# Tuning a minibinder against the ribonuclease VapC

The starting design is a 63-residue minibinder that rests two of its helices against VapC, a bacterial ribonuclease.

Target sequence: MLDTNIASDLIRNPGGRAAGHLANRGVAGICISIMTAAELRYGAERRNSRRLSLEVDGFLARIEVMPFDQPADAAYGRLRAALTAAGTPIGPIGCLIAAHALALQARLVTDNVREFSRAPGLMIENWLA

Starting binder: EEVVELNDLTDAEAMEAAVRTYIEVEGGTNPEILALAATDPGFAKFYLFLEVIAGRPIRVRRQ

Predicted structure:
Amino acid sequence: MLDTNIASDLIRNPGGRAAGHLANRGVAGICISIMTAAELRYGAERRNSRRLSLEVDGFLARIEVMPFDQPADAAYGRLRAALTAAGTPIGPIGCLIAAHALALQARLVTDNVREFSRAPGLMIENWLA
Amino acid sequence: EEVVELNDLTDAEAMEAAVRTYIEVEGGTNPEILALAATDPGFAKFYLFLEVIAGRPIRVRRQ
């Protein structure tokens, strides 16, 4: 599962390091959360950019966008409670994405390793390292 | 036709030609995509990247 920062970097830098990782693997077995798709669409609307809207449309048509369905709601409740009890909260959208990855037993691809490493049991990969 | 790697396309005309060749082969592509690719090399490069991750080779016709 790609996080929002990685997805945004793929759009900005199609010849870059993260893009190279995806080009070598292809899209098979790669997904994003509906939460990431929502953030990408917000980014295009906020900038009022037709170019960026077309880029987001093209990207989302070629990658699997996973719905936030059961058991991701239970995974989120457990994850947020654990992070709060440990005194190590992560951002609200980040917490939803991490819970979604955990529910799907998916590896999270992110450049925000410090924040997401707080999530117990989350497998992490960094395509910008 | 020539098959090329994405990072070997280093100029805007080569990128536009690659997108145009793809559109001519596939047919039915949104004309807004072609128009923007002709004037925006960053957009053209991203569009070709989308074809690469979908498993399609980049093809270029040169005069």

The binder's third helix lays F43, F46, F49, L50, V52 and I53 across a largely nonpolar surface, formed by target helices and the loop residues P14 and V27. Its second helix brings E32 and L36 up to the target's R50, R51 and L54. Binder E32, D40 and E51 form salt bridges with target R50, R51 and R62, respectively.

Nothing here is measured: every structure and outcome comes from a computational prediction. Each round makes one or more swaps in the parent sequence, meaning the best design so far, and compares the variant with it.

## Round 1: F49S

Given F49S, the model expects greatly diminished binding. The binder's F49, on the third helix, lies against the target's L10, P14, A19 and L22. With serine there, the binder finds no reliable placement. A small polar side chain probably leaves too much of this greasy patch uncovered, and the swap is dropped.

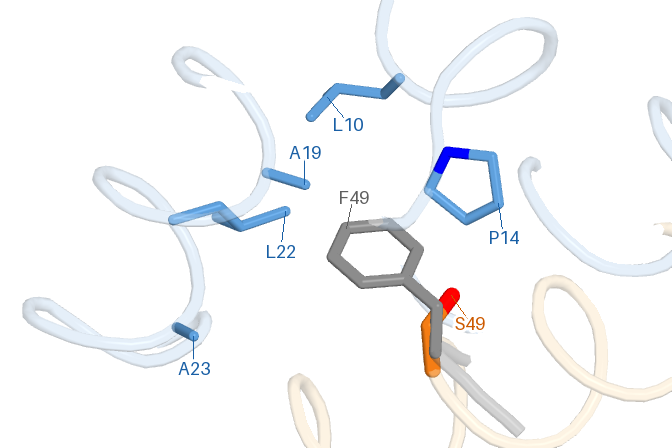
F49S beside target L10, P14, A19, L22 and A23, with the old side chain gray, the new one orange and target residues blue. Dashes in these pictures mark polar contacts in a single prediction; the text follows the consensus of the predictions, so the two can differ.

## Round 2: E32K, D40E and L50A

Predicted binding strength for this variant is far lower than for the parent sequence, and its position on the target is uncertain. E32K puts a positive charge where the binder pairs with target R50. D40E lengthens the loop residue that pairs with target R51, and L50A trims a side chain lying on target G58, F59 and R62. Charge repulsion and lost packing are both plausible causes, and none of the swaps is kept.

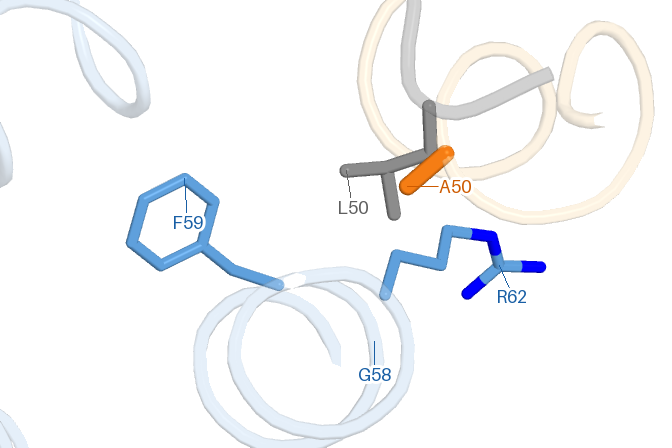
L50A near target G58, F59 and R62, with the variant laid onto the earlier design's pose.

## Round 3: L6V, F46M and I53L

In this variant, modelled recognition of the target is much poorer, with no dependable pose. Binder L6 only grazes target P14, but F46 nestles among the target's L10, I11, P14, E55 and F59. Binder I53 covers target L22 and V27, with a backbone hydrogen bond to V27. All the replacements are hydrophobic, which suggests that shape matters as well as greasiness, though no single swap can be blamed. The parent sequence stays.

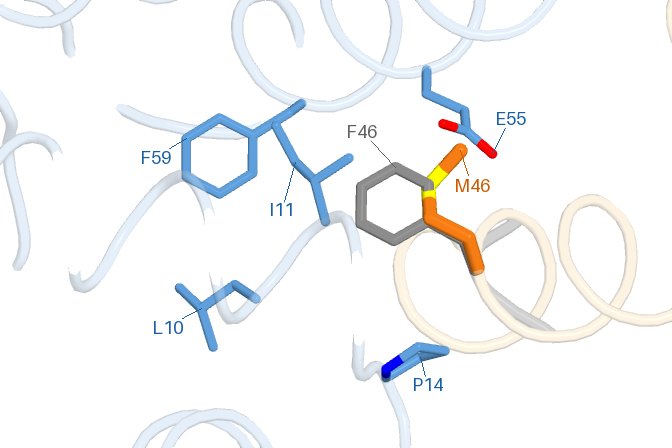
F46M among target L10, I11, P14, E55 and F59.

## Round 4: K45E

Binding after K45E is predicted to be far worse than that of the parent sequence. The binder's K45, on the third helix, leans on target P14, and the glutamate variant has no convincing pose. The charge reversal may be responsible, but lysine has no salt bridge with the target to lose, so the contacts offer little explanation. Lysine stays.

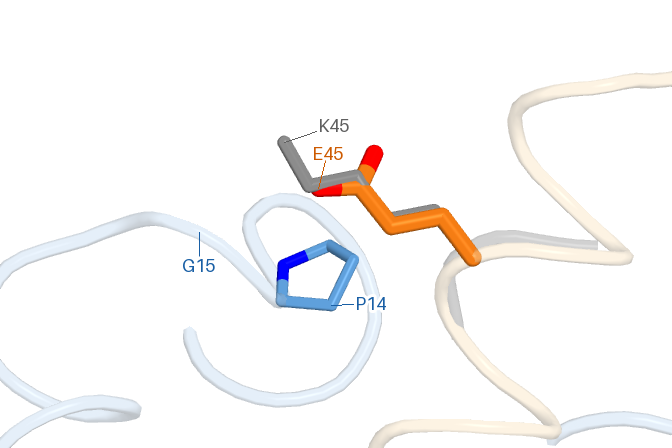
K45E next to target P14 and G15.

## Round 5: K45N, F46Y and L50R

With these swaps, predicted affinity falls sharply and the model cannot settle on a complex. Asparagine shortens the binder's reach toward target P14, while tyrosine adds a hydroxyl to the ring that sits by target L10, I11 and F59. Arginine at binder position 50 brings a positive charge toward target R62. Any of these could disturb the third helix's fit, and all are discarded.

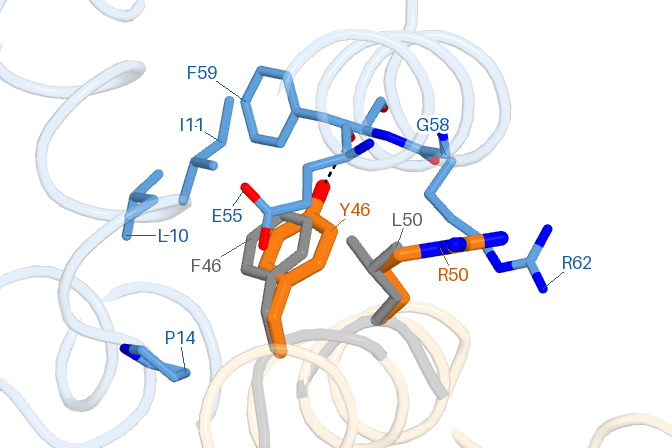
F46Y and L50R with target L10, I11, P14, E55, G58, F59 and R62.

## Round 6: Y47E

Versus the parent sequence, the Y47E variant is predicted to be a much weaker binder. The binder's Y47 merely brushes target R62, yet without it no trustworthy pose emerges. So faint a contact does not explain the loss. The ring may help support the binder's own fold, and it stays in place.

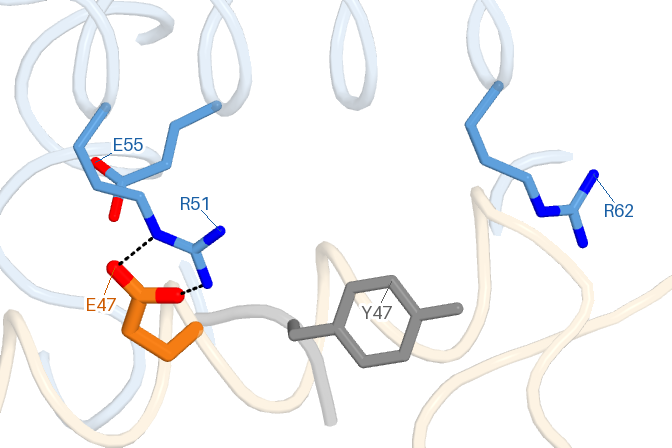
Y47E with target R51, E55 and R62.

## Round 7: F49L

Given F49L, the model expects improved binding. Leucine keeps the contacts with target L10, P14 and A19 but falls short of L22. Unlike serine, it still offers this patch a sizeable nonpolar surface.

The rest of the interface shifts too. Binder L6 settles on target P14, and binder E26 forms a salt bridge with target R62. Binder I33 takes up contact with target L54 as E32 and F43 give it up. The gain may come from this reseating more than from leucine itself. The variant becomes the parent sequence.

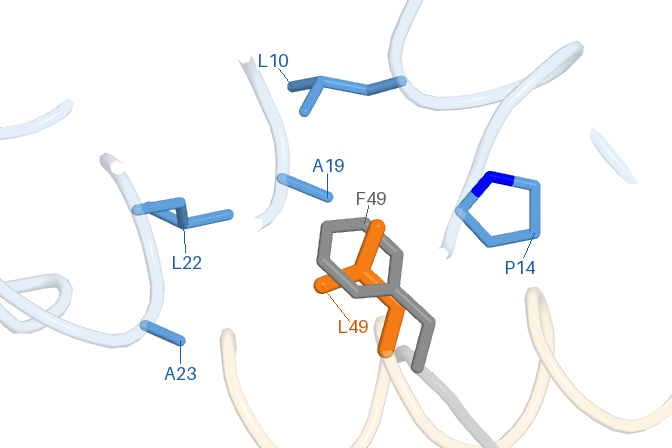
F49L beside target L10, P14, A19, L22 and A23.

## Round 8: E26P, K45R and F46W

Computed binding strength for this variant is far below that of the parent sequence, and its docking is unresolved. Proline removes the acid that pairs with target R62 and may distort the binder's first helix. Tryptophan may be too bulky for the site around target I11 and F59, while arginine preserves the charge beside target P14. Their effects cannot be separated, and none is carried forward.

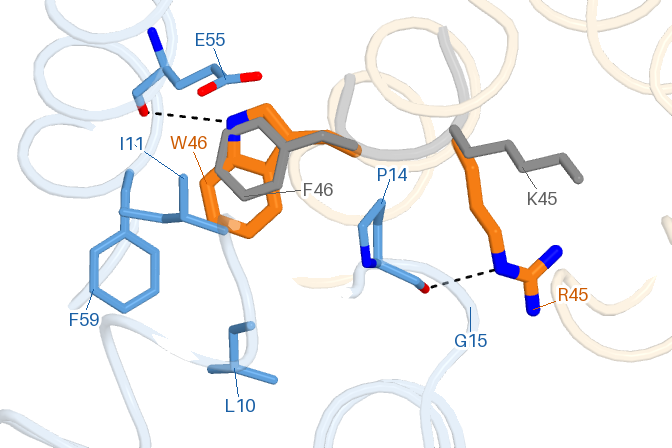
F46W and K45R with target L10, I11, P14, G15, E55 and F59.

## Round 9: L50K

In the L50K variant, predicted recognition of the target is much poorer, with no clear binding arrangement. The binder's leucine lies over target G58, whose lack of a side chain leaves room to pack closely against target F59 and R62. Lysine probably fails to fill that space well and brings its charge near the arginine. This lone swap shows that the position is sensitive, and leucine stays.

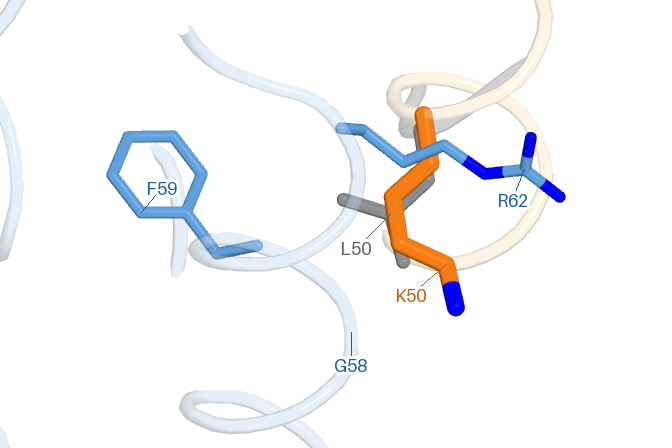
L50K against target G58, F59 and R62.

## Round 10: N7D, D40A and F46Y

Binding after these swaps is expected to be far worse, and the model gives no credible pose. N7D charges a binder loop residue that touches target G15, and D40A removes the partner of target R51. F46Y again brings a hydroxyl into mostly nonpolar surroundings. Tyrosine is a recurring suspect, but its companions could also account for the loss. The parent sequence is unchanged.

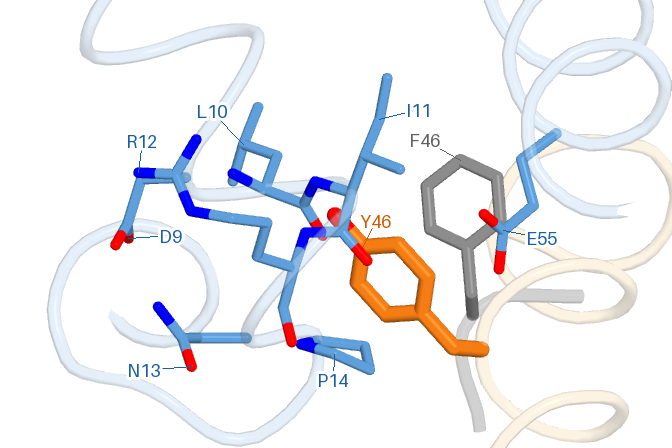
F46Y near target D9, L10, I11, R12, N13, P14 and E55, with the variant laid onto the earlier design's pose.

## Round 11: V19R, L36F and P57E

This combination improves predicted affinity over the parent sequence. On the binder's second helix, L36 touches only target R51, whereas F36 spreads across R50, R51 and L54. A flat ring suits both leucine and the long hydrocarbon stems of arginines. Nearby, binder D40 now packs against target R51, and binder F43 regains target L54.

Binder positions 19 and 57 make no lasting contact with the target before or after. L36F is therefore the most visible explanation, although it is not tested alone. All three swaps enter the parent sequence.

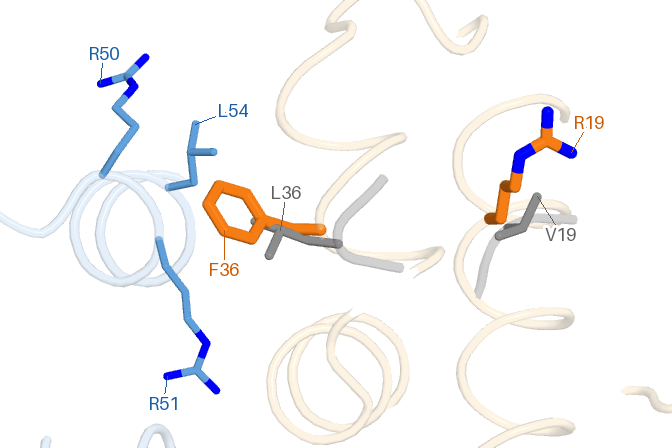
L36F and V19R, with target R50, R51 and L54.

## Round 12: F43K

Versus the parent sequence, the F43K variant is expected to bind far more weakly. The binder's F43 rests on target L54 and E55. Lysine could in principle pair with that glutamate, but the variant yields no firm pose. Covering L54 with a nonpolar ring seems to matter more, and nearby target R51 may repel the new charge. Phenylalanine stays.

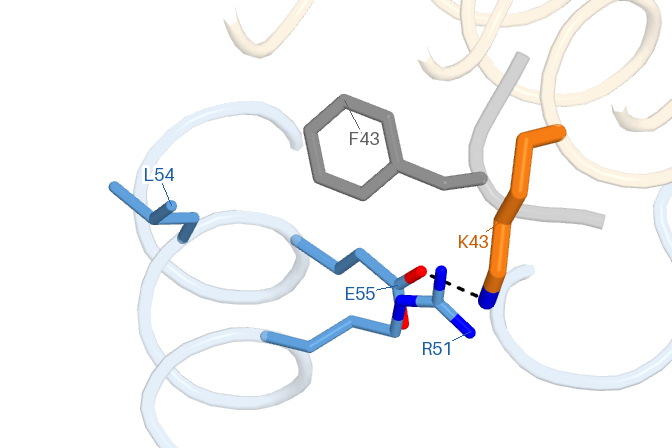
F43K with target R51, L54 and E55.

## Round 13: E32Y

Given E32Y, the model expects essentially unaltered binding. The binder's glutamate both packs against target R50 and forms a salt bridge with it, while tyrosine keeps only the packing. Either this bridge contributes little or the ring makes up for it. With no clear gain, the parent sequence keeps E32.

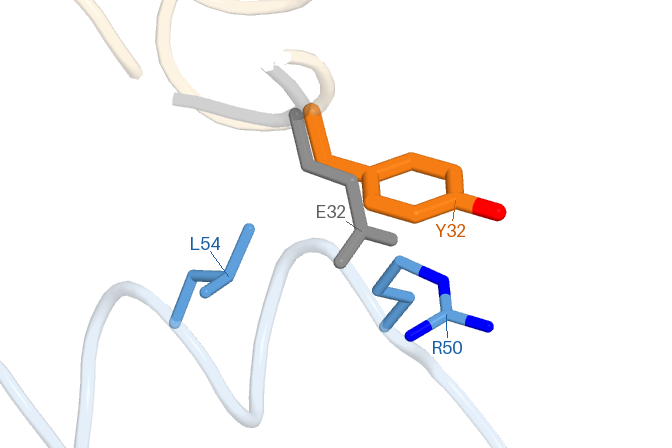
E32Y beside target R50 and L54.

## Round 14: L49F

Predicted binding strength for the L49F variant is higher than for the parent sequence. By now the binder's L49 touches only target P14 and A19, and restoring phenylalanine extends the contact to L10 and L22. Binder E32 stops packing on target R50 but keeps its salt bridge, and binder K45 eases off target P14.

This reverses round 7, yet both steps are favored. The swaps from round 11 may have changed how the binder sits, so that the larger side chain now fits better. F49 returns to the parent sequence.

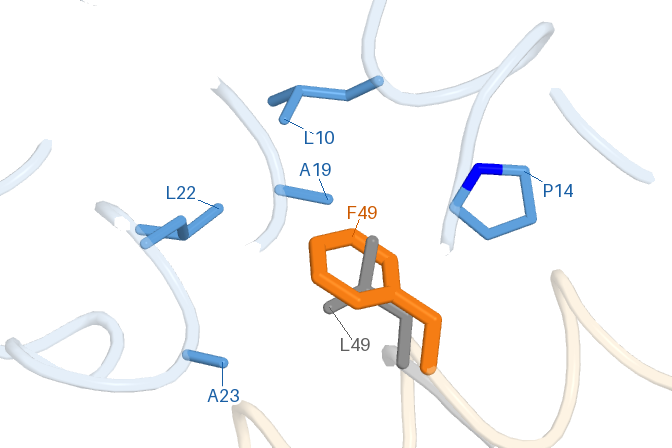
L49F beside target L10, P14, A19, L22 and A23.

## Round 15: E32Y, F46Y and L50H

In this variant, computed recognition of the target is far poorer, and no well-defined complex forms. E32Y gives up the salt bridge to target R50, but it was tolerated alone in an earlier parent sequence. Suspicion thus falls on F46Y and L50H, which add polar groups on either side of target F59. All three are set aside.

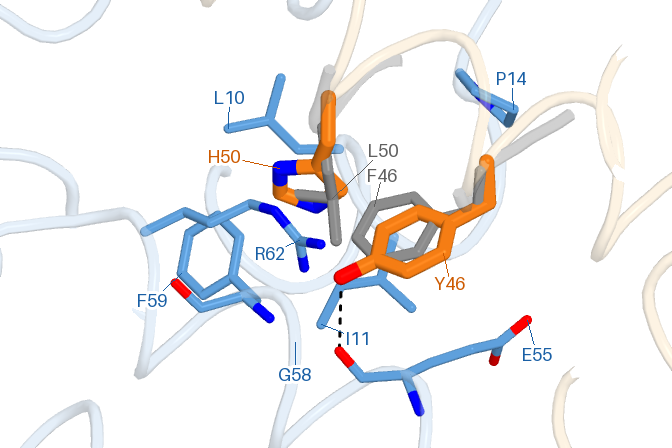
F46Y and L50H with target L10, I11, P14, E55, G58, F59 and R62.

## Round 16: K45R

Binding after K45R is predicted to be about on par with that of the parent sequence. Lysine and arginine both just skim target P14. Set beside K45E, this suggests that binder position 45 accepts a long, positive side chain more readily than an acidic one, though the contacts do not show why. The parent sequence retains lysine.

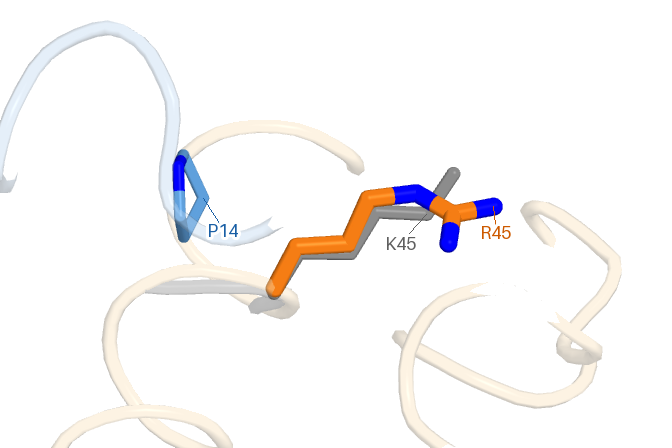
K45R next to target P14.

## Round 17: F36Y, D40E and L50V

With these swaps, predicted affinity is diminished, though the binder still docks. Binder Y36 holds target R51 and L54 but loses R50. Binder E40 keeps the salt bridge to target R51 without the packing, and the shorter V50 touches target G58 and R62 but misses F59.

Elsewhere, binder E32, F43 and A54 gain packing on target R50, R51 and R62, respectively, which apparently does not compensate. Each swap gives up a contact, so the cost may be shared. None is kept.

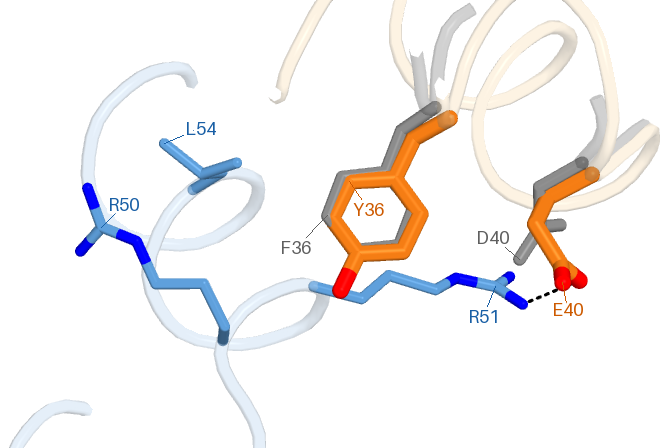
F36Y and D40E with target R50, R51 and L54.

## The resulting design

The best design is the parent sequence from round 14, which differs from the start by V19R, L36F and P57E. It has a confidently modelled interface and is predicted to bind far better than the starting design.

Final binder: EEVVELNDLTDAEAMEAARRTYIEVEGGTNPEILAFAATDPGFAKFYLFLEVIAGREIRVRRQ

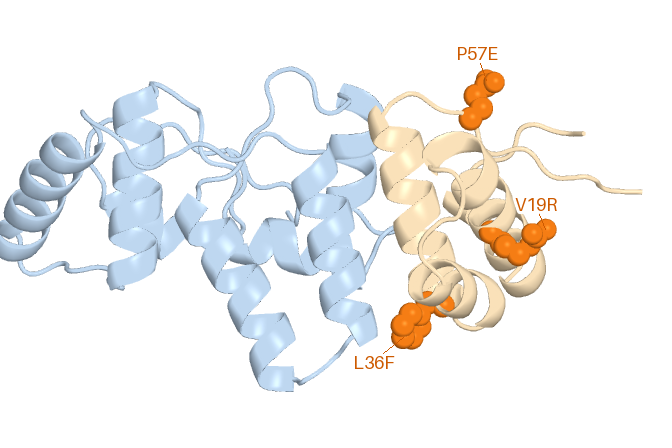
The whole final complex, with the target pale blue, the binder pale orange and the side chains that differ from the start as orange spheres.

## What VapC wants from a binder

The predictions favor a nonpolar face on the binder's third helix. They support F43 on target L54 and E55, and L50 over target G58 and F59. Position 49 needs a large hydrophobic side chain for target L10, P14, A19 and L22, with phenylalanine preferred in the final setting. Binder F46 fills the site by target I11 and F59, and I53 covers target L22 and V27. Every variant replacing either fares poorly, although neither is changed alone.

Around this face, the favored design places F36 across target R50, R51 and L54, with I33 also on L54 and the binder's L6 and N7 against target P14 and G15. Acidic side chains meet the target's arginines: binder E32 with R50, D40 with R51, and E26 and E51 with R62. Binder position 32 also tolerates tyrosine, and position 45 takes lysine or arginine.

The predictions argue against serine at binder position 49, lysine at 43 or 50, and glutamate at 45 or 47. Even a residue with little target contact can matter, and a preference found in one parent sequence is worth retesting in the next.